Stepwise mutation of a minibinder against a lipoprotein

The site on this lipoprotein posed a mixed chemical problem: its strands presented tryptophan and methionine side chains beside an exposed backbone edge, while arginines and aspartates lay close by. A partner had to cover nonpolar surface without leaving the neighbouring polar groups unsatisfied. All structures and outcomes described here are computed predictions that have not been verified by measurement.

Target sequence: MSSGTGITDADGHPVTVTVTPATPGEDPASALRIGIRRTPPAGEHVWSCTPEAARELAAGLLRAAEEAENAPAGRPVTVEAGRLRRGDVRDGDRAMTVESVRTDGSTVHVTWKSGAGRSWTQAYAADAAITLKRRLPEGR

Starting binder, 66 residues: DEIPEFKNDESFARFAVEYYRDYRRKLQNGEEVSADETEFLLEMLDFGKDMAKNNPIVAELFKQIQ

The two are predicted to dock like this:
């Protein structure tokens, strides 16, 4: 049994990922199964798959998370200009992505990159309110 | 080559208005405009629309755009 501490579903219930033998009544030579366990108050729910399907699911979950983070339907987040990071996406009809940020005292120079591949640099007071469509994790 | 740098919202807005006027001039003369030019204009206008909410100078400048 593996542990995945800190993972919860949207209702706050623990979610763990397990590796178990196939259904107890199956052939002893059975392949291992990857399980996803939810334990709400009403009872335990287990969804399981093969290791190959688990890899496909993981890829799908990563794509869905990225899509949700970039979706225009997501709630906008307001941050101070001084807290902008490369990869942040400005809220609006057109995506503008932070390419770089340079801080000079109480002024921040933000280089925005457009979907058309053009860039411009805009100066802001460090405490200026900027509304983001999505905050992306730090790039690697 | 050169990335435009704007010291304030007004200078951005003036640039966007000039870009819009040039864009319109090309259309009126039957000149072809690229998809990239169109997208960049729309991006700047959207960016400036947000600025205009809190900057009356930008709002006034953007009245020149139909």
């Amino acid at each position: 049994m593996s542990s995945g501490t800190g993972i919860t579903d949207a209702d706050g219930h623990p979610v763990t990922v397990t590796v178990t033998p196939a259904t107890p009544g199956e052939d002893p030579a059975s392949a291992l199964r990857i399980g996803i366990r939810r334990t709400p108050p009403a009872g335990e729910h287990v969804w399981s798959c093969t290791p190959e399907a688990a890899r496909e699911l993981a890829a799908g979950l990563l794509r869905a998370a990225e899509e949700a983070e970039n979706a225009p339907a997501g709630r906008p987040v307001t941050v101070e200009a001084g807290r902008l990071r490369r990869g942040d996406v400005r809220d609006g009809d057109r995506a503008m992505t932070v390419e770089s940020v340079r801080t000079d005292g109480s002024t921040v120079h933000v280089t925005w990159k457009s979907g058309a591949g053009r860039s411009w640099t805009q100066a802001y007071a460090a405490d200026a309110a900027i509304t983001l469509k999505r905050r992306l994790p730090e790039g690697r | 080559d050169e990335i435009p740098e704007f010291k304030n919202d007004e200078s951005f807005a003036r640039f966007a208005v000039e870009y819009y006027r040039d864009y319109r001039r090309k259309l009126q003369n039957g000149e072809e405009v690229s998809a990239d030019e169109t997208e960049f204009l729309l991006e700047m206008l959207d960016f400036g629309k947000d600025m205009a909410k809190n900057n009356p100078i930008v709002a006034e400048l953007f009245k020149q755009i139909q």

In the starting model, the binder's N-terminal loop ran along target residues S119 to A123, and its second helix lay across target R90, R94 and W120. Each step mutated the parent, meaning the best design so far. All mutated positions belong to the binder.

Step 1 changed Y to D at position 20, in the first helix, where the tyrosine had no persistent target contact. The mutation strengthened predicted binding and was carried forward. D20 also stayed clear of the target, although binder F47 gained packing against target M96. Any benefit was presumably indirect.

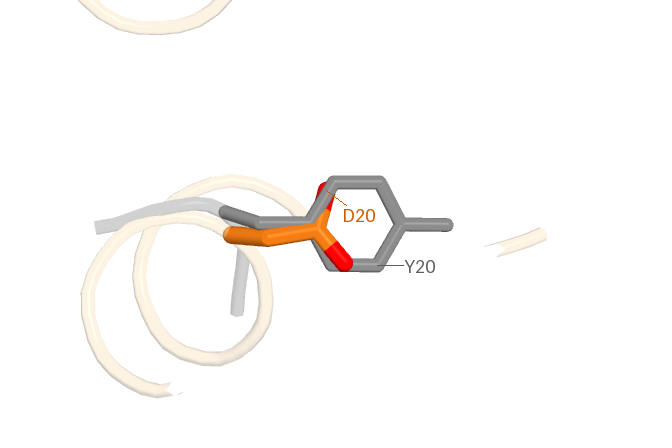
Y to D at position 20, with the old side chain gray and the new one orange; target residues, blue in other close-ups, are too distant to appear. Dashes in these pictures mark polar contacts in a single prediction; only those that persist from model to model count as bonds in the text.

Step 2 changed M to F at position 44 and D to E at position 46, both in the second helix. M44 had rested on target W120, while D46 formed a salt bridge with target R90 and hydrogen bonds to the backbone of target D93 and R94. In the prediction, the pair underperformed the parent and was dropped. The variant could not be placed reliably, so no contacts explained the decline.

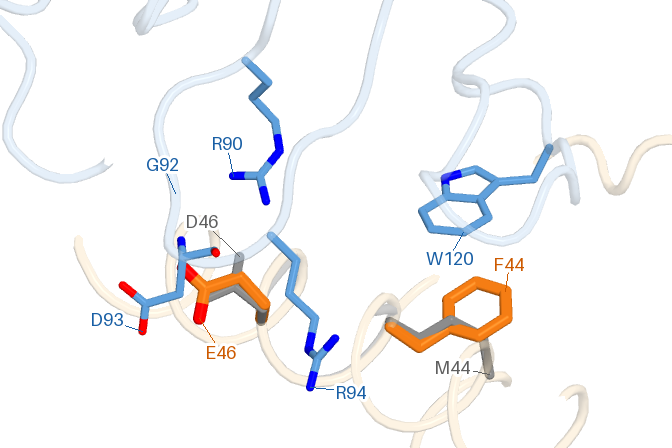
M to F at position 44 and D to E at position 46, overlaid on the parent's pose, with target R90, D93, R94 and W120.

Step 3 changed D to P at position 9, F to H at position 12, D to E at position 36 and D to G at position 50. D9 and D36 had grazed target Q122 and R118, respectively; F12 lay against target W120, and D50 paired with target R90. The set produced weaker predicted binding and was discarded. H12 still met the tryptophan, but G50 lost the salt bridge, a plausible cause that this step did not isolate.

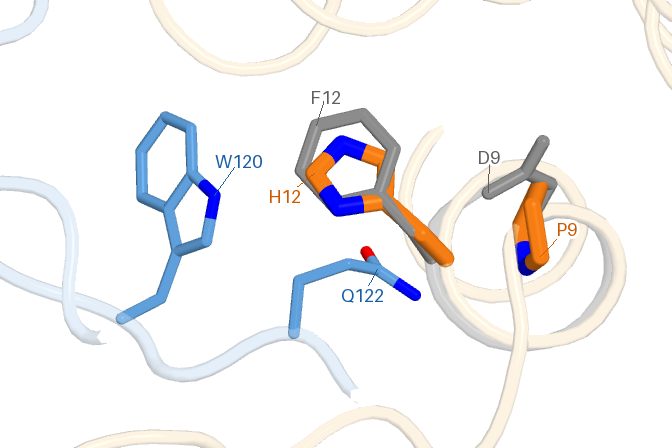
F to H at position 12 and D to P at position 9, with target W120 and Q122.

Step 4 changed F to W at position 47, where the second-helix phenylalanine sat among target R90, M96, W112 and W120. Adding this mutation was expected to make binding much weaker, and the parent was kept. No dependable bound arrangement emerged; the larger indole may not have fitted the space.

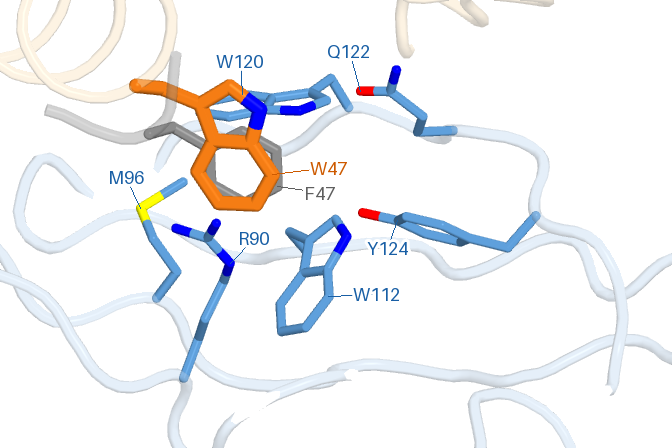
F to W at position 47, with target R90, M96, W112 and W120.

Step 5 changed F to Q at position 40, whose ring lay against target R118 and W120. Computed affinity declined sharply from the parent's, so F40 stayed. The variant's placement was uncertain, but a polar amide would probably replace little of the ring's packing against arginine and tryptophan.

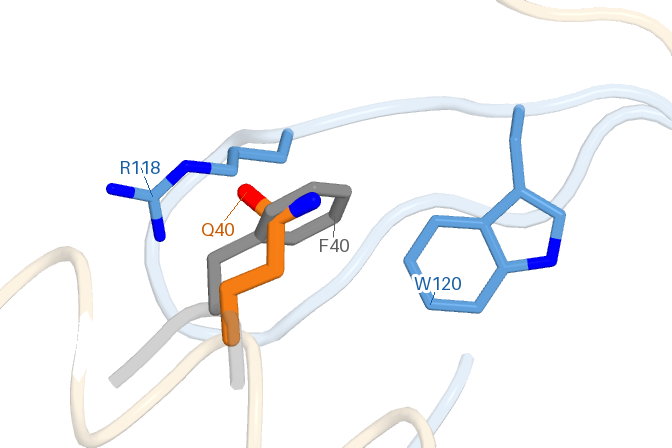
F to Q at position 40, with target R118 and W120.

Step 6 changed D to R at position 50, the second-helix aspartate paired with target R90. With this mutation, predicted binding went down, and D50 was retained. R50 lay against target G92, and binder D46 lost its own salt bridge to target R90, although binder E5 gained a hydrogen bond to target H109. As with glycine here, removing the arginine's acidic partner probably hurt.

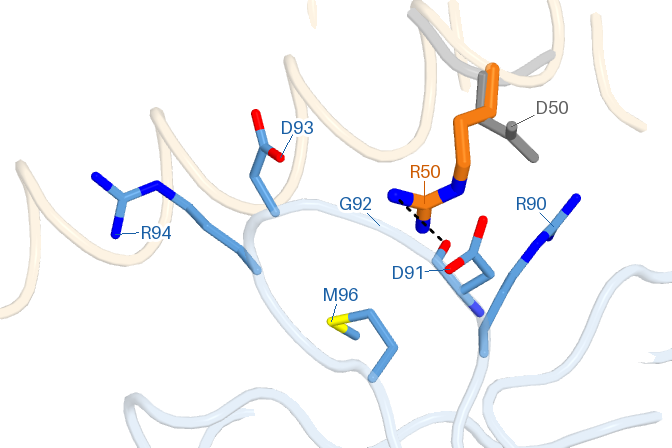
D to R at position 50, with target R90, D91, G92 and D93.

Step 7 changed M to L at position 51, a second-helix residue that only brushed target Q122. This weakened modelled binding and was not kept. L51 made marginal contact with target R90 and Q122, and binder D46 lost its salt bridge to that arginine. The branched side chain may have disturbed the arginine without adding useful packing.

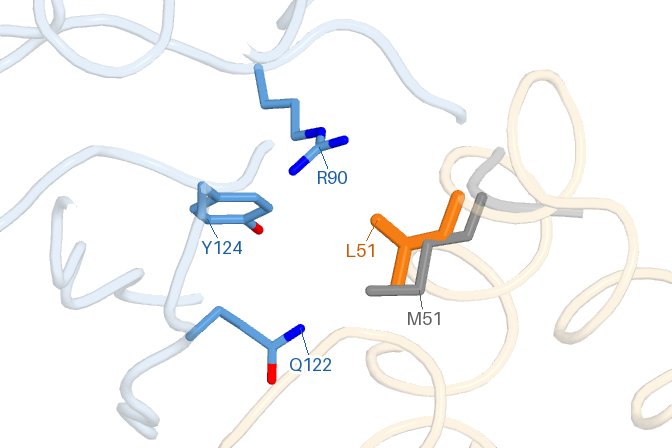
M to L at position 51, with target R90, Q122 and Y124.

Step 8 changed F to I at position 6, N to S at position 8, E to S at position 43 and F to W at position 47. F6 and N8 had bonded through their backbones to the target strand, E43 to target S114, G115 and A116, and both phenylalanines touched target W120. The set fell far short of the parent in the prediction and was dropped. It had no reliable placement. W47, already damaging alone, could have accounted for this, leaving the other mutations unresolved.

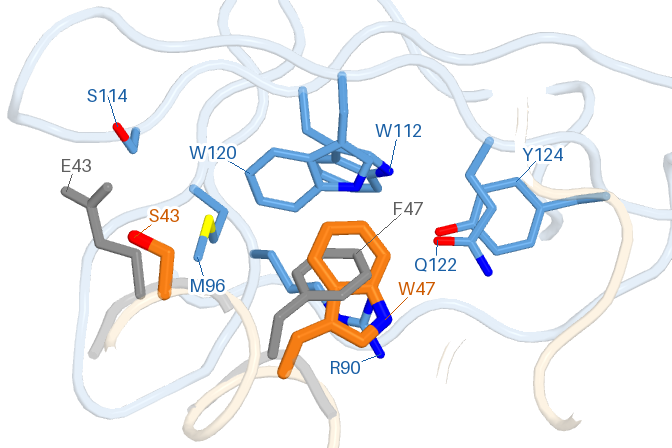
F to W at position 47 and E to S at position 43, with target M96, W112, S114 and W120.

Step 9 changed D to A at position 9, F to Y at position 12, E to Q at position 37 and F to G at position 47. D9 and E37 had little or no target contact, whereas F12 met target W120 and F47 filled the space beside it. The result was much weaker predicted binding, and the parent stood. The complex was poorly defined; loss of the F47 ring was a likely but unisolated cause.

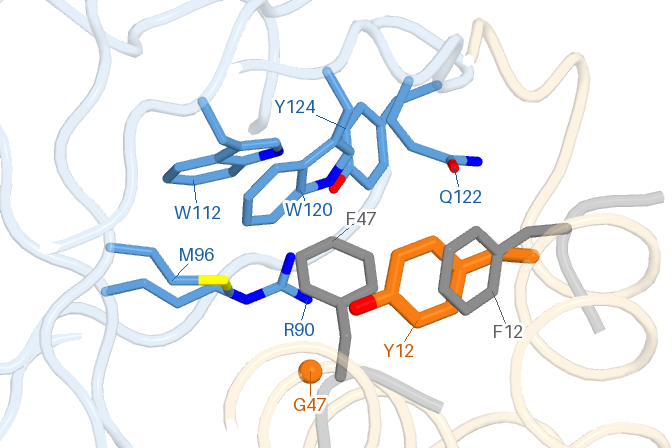
F to G at position 47 and F to Y at position 12, with target R90, M96, W112 and W120.

Step 10 changed E to D at position 43. The glutamate had leaned on target R94 and hydrogen-bonded to target S114 and the backbone of G115 and A116. The mutation was expected to make binding tighter and entered the parent. D43 gave up the backbone bonds but kept the serine bond, formed a salt bridge with target R94 and packed against target M96 and W120, while binder F47 lost contact with that methionine. The shorter side chain apparently placed its charge better.

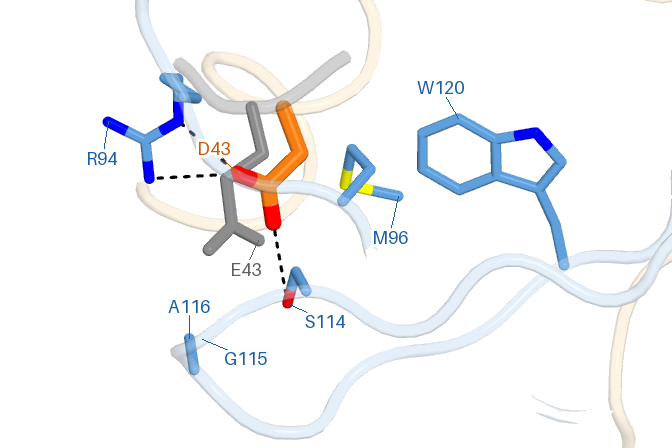
E to D at position 43, with target R94, M96, S114 and W120.

Step 11 changed N to T at position 8 and M to F at position 51. N8 had a backbone hydrogen bond to target Q122, which M51 only skimmed. Predicted affinity improved over the parent's, and both mutations were kept. T8 preserved the bond, F51 packed against target Q122 and Y124, and binder F47 gained target M96 and Q122. Binder D9 lost a hydrogen bond to target Q122, and binder M44 its packing on target W120. The added ring plausibly extended the packed surface, although neither mutation was tested alone.

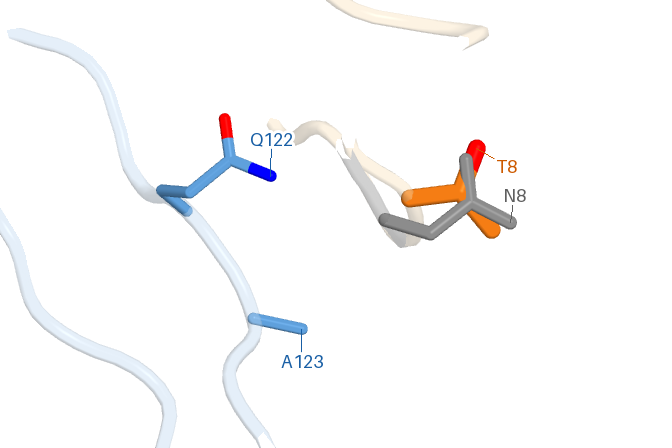
N to T at position 8, with target Q122 and A123.

Step 12 changed E to V at position 5, K to E at position 7, D to P at position 9 and E to G at position 32. E5 had rested on target T121, K7 and D9 grazed target A123 and Q122, respectively, and E32 made no lasting contact. With these mutations, computed binding went up, and all were carried forward. E7 hydrogen-bonded to target H109, and binder F6 added a backbone bond to target Q122; the other mutated positions kept their roles. Better anchoring of the loop may explain the joint gain.

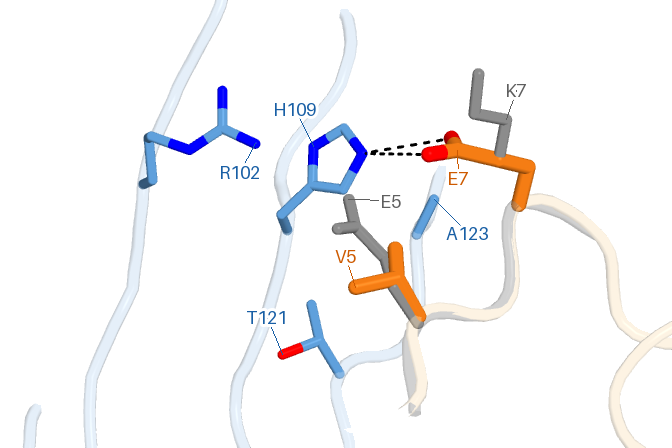
E to V at position 5 and K to E at position 7, with target R102, H109, T121 and A123.

Step 13 changed E to P at position 2 and P to L at position 4. E2 had been free of the target, while P4 lay on target W120 and paired with the backbone of target T121. The mutations left predicted binding essentially unchanged, and the parent was retained. L4 preserved both interactions, perhaps explaining the tolerance, although binder I3 and D43 lost packing on target S119 and M96, respectively.

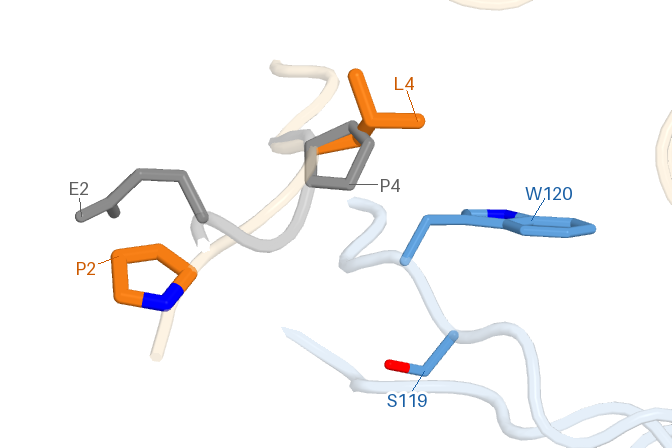
P to L at position 4 and E to P at position 2, with target S119 and W120.

Step 14 changed P to L at position 4, F to M at position 12, D to G at position 50 and F to L at position 51. P4 had packed against target W120, which F12 now only brushed; D50 paired with target R90, and F51 covered target Q122 and Y124. The modelled variant underperformed the parent and was set aside. L4 kept only its backbone bond, M12 stayed peripheral, G50 lost the salt bridge and L51 scarcely reached its neighbours. Earlier steps suggested positions 50 and 51 as contributors.

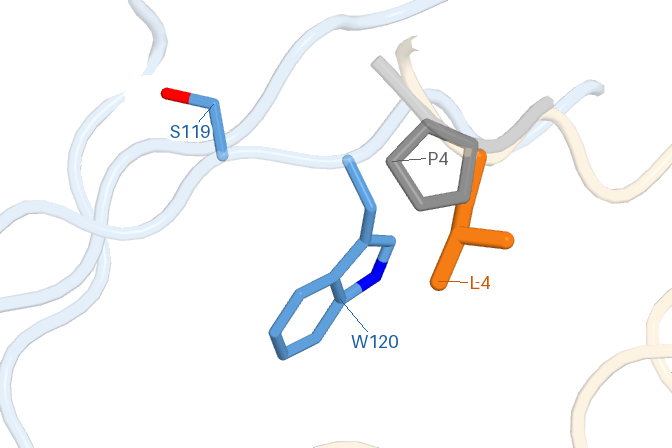
P to L at position 4, with target S119 and W120.

Step 15 changed Y to W at position 19 and D to R at position 46. Y19, in the first helix, had grazed target R118; D46 engaged target R90 and the nearby loop backbone despite the like charge of target D93. The pair produced weaker predicted binding and was discarded. W19 packed against target R118, R46 formed a salt bridge with target D93, and binder D43 bonded to the backbone of target A116. These gains apparently did not replace the aspartate's lost salt bridge and backbone bonds.

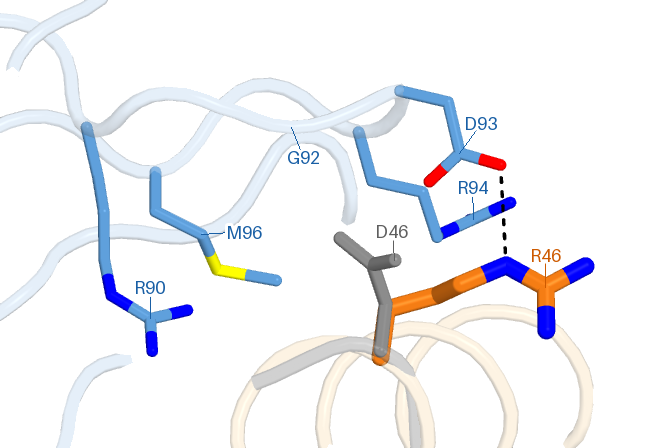
D to R at position 46, with target R90, D93 and R94.

Step 16 changed F to H at position 47 and F to M at position 51, whose rings together covered target R90, M96, W112, W120, Q122 and Y124. These mutations were expected to make binding far weaker and were not adopted. H47 kept both tryptophans and hydrogen-bonded to target R90 but lost target M96 and Q122, while M51 lost target Y124. A polar bond seemed a poor exchange for that packing.

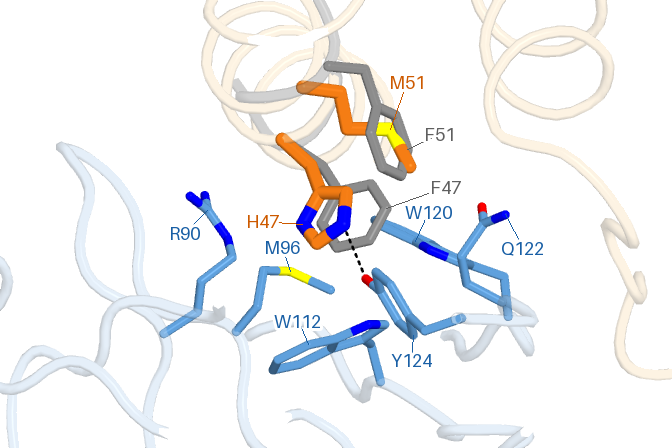
F to H at position 47 and F to M at position 51, with target R90, W112, W120 and Y124.

Step 17 changed N to T at position 54, a second-helix residue without sustained target contact. Computed affinity showed no clear departure from the parent's, and N54 stayed. T54 also lay outside the interface, consistent with the neutral result.

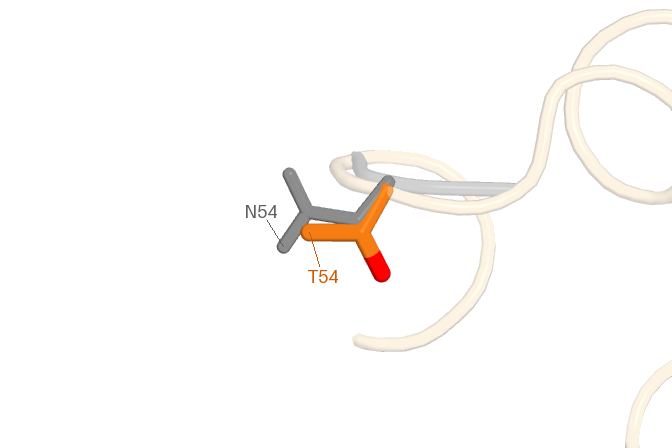
N to T at position 54, with no target residue near enough to draw.

Step 18 changed P to W at position 4 and Y to D at position 19. P4 had contacted target W120 and T121, and Y19 lightly touched target R118. With these mutations, predicted binding went down, and the parent was kept. W4 retained the backbone bond but no longer packed on target W120, and D19 made no steady contact. Either change could have contributed.

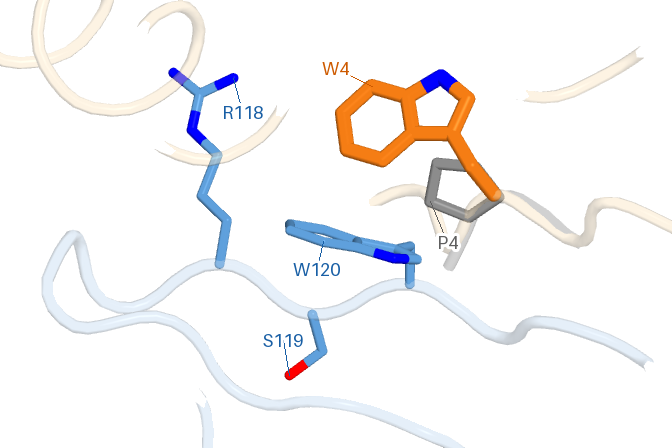
P to W at position 4, with target R118, S119 and W120.

The best design overall came from step 12 and was predicted to bind far better than the start. Its new residues were V5, E7, T8, P9, D20, G32, D43 and F51.

Final binder: DEIPVFETPESFARFAVEYDRDYRRKLQNGEGVSADETEFLLDMLDFGKDFAKNNPIVAELFKQIQ

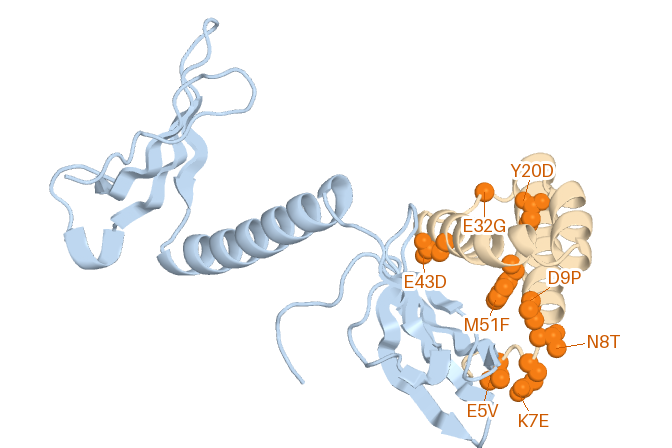
The final complex, with the target pale blue, the binder pale orange and side chains that differ from the start as orange spheres.

Overall, the predictions favored phenylalanines bordered by acidic residues along the binder's second helix. F40 covered target R118 and W120, F47 fitted among target M96, W112 and W120, and F51 extended the packing to target Q122 and Y124. Aspartate was preferred at binder position 43, facing target R94 and S114, and at positions 46 and 50, facing target R90; binder D36 and E39 added salt bridges to target R118 and R94. In the loop, the favored design paired its backbone with target T121 to A123, laid nonpolar I3, P4 and F6 on target W120, and reached target H109 with E7. The clearest things to avoid were glutamine at position 40 and tryptophan at position 47, followed by arginine at position 50 and leucine at position 51. Variants with glycine or histidine at position 47, or without D46, also fared poorly, though always alongside other mutations.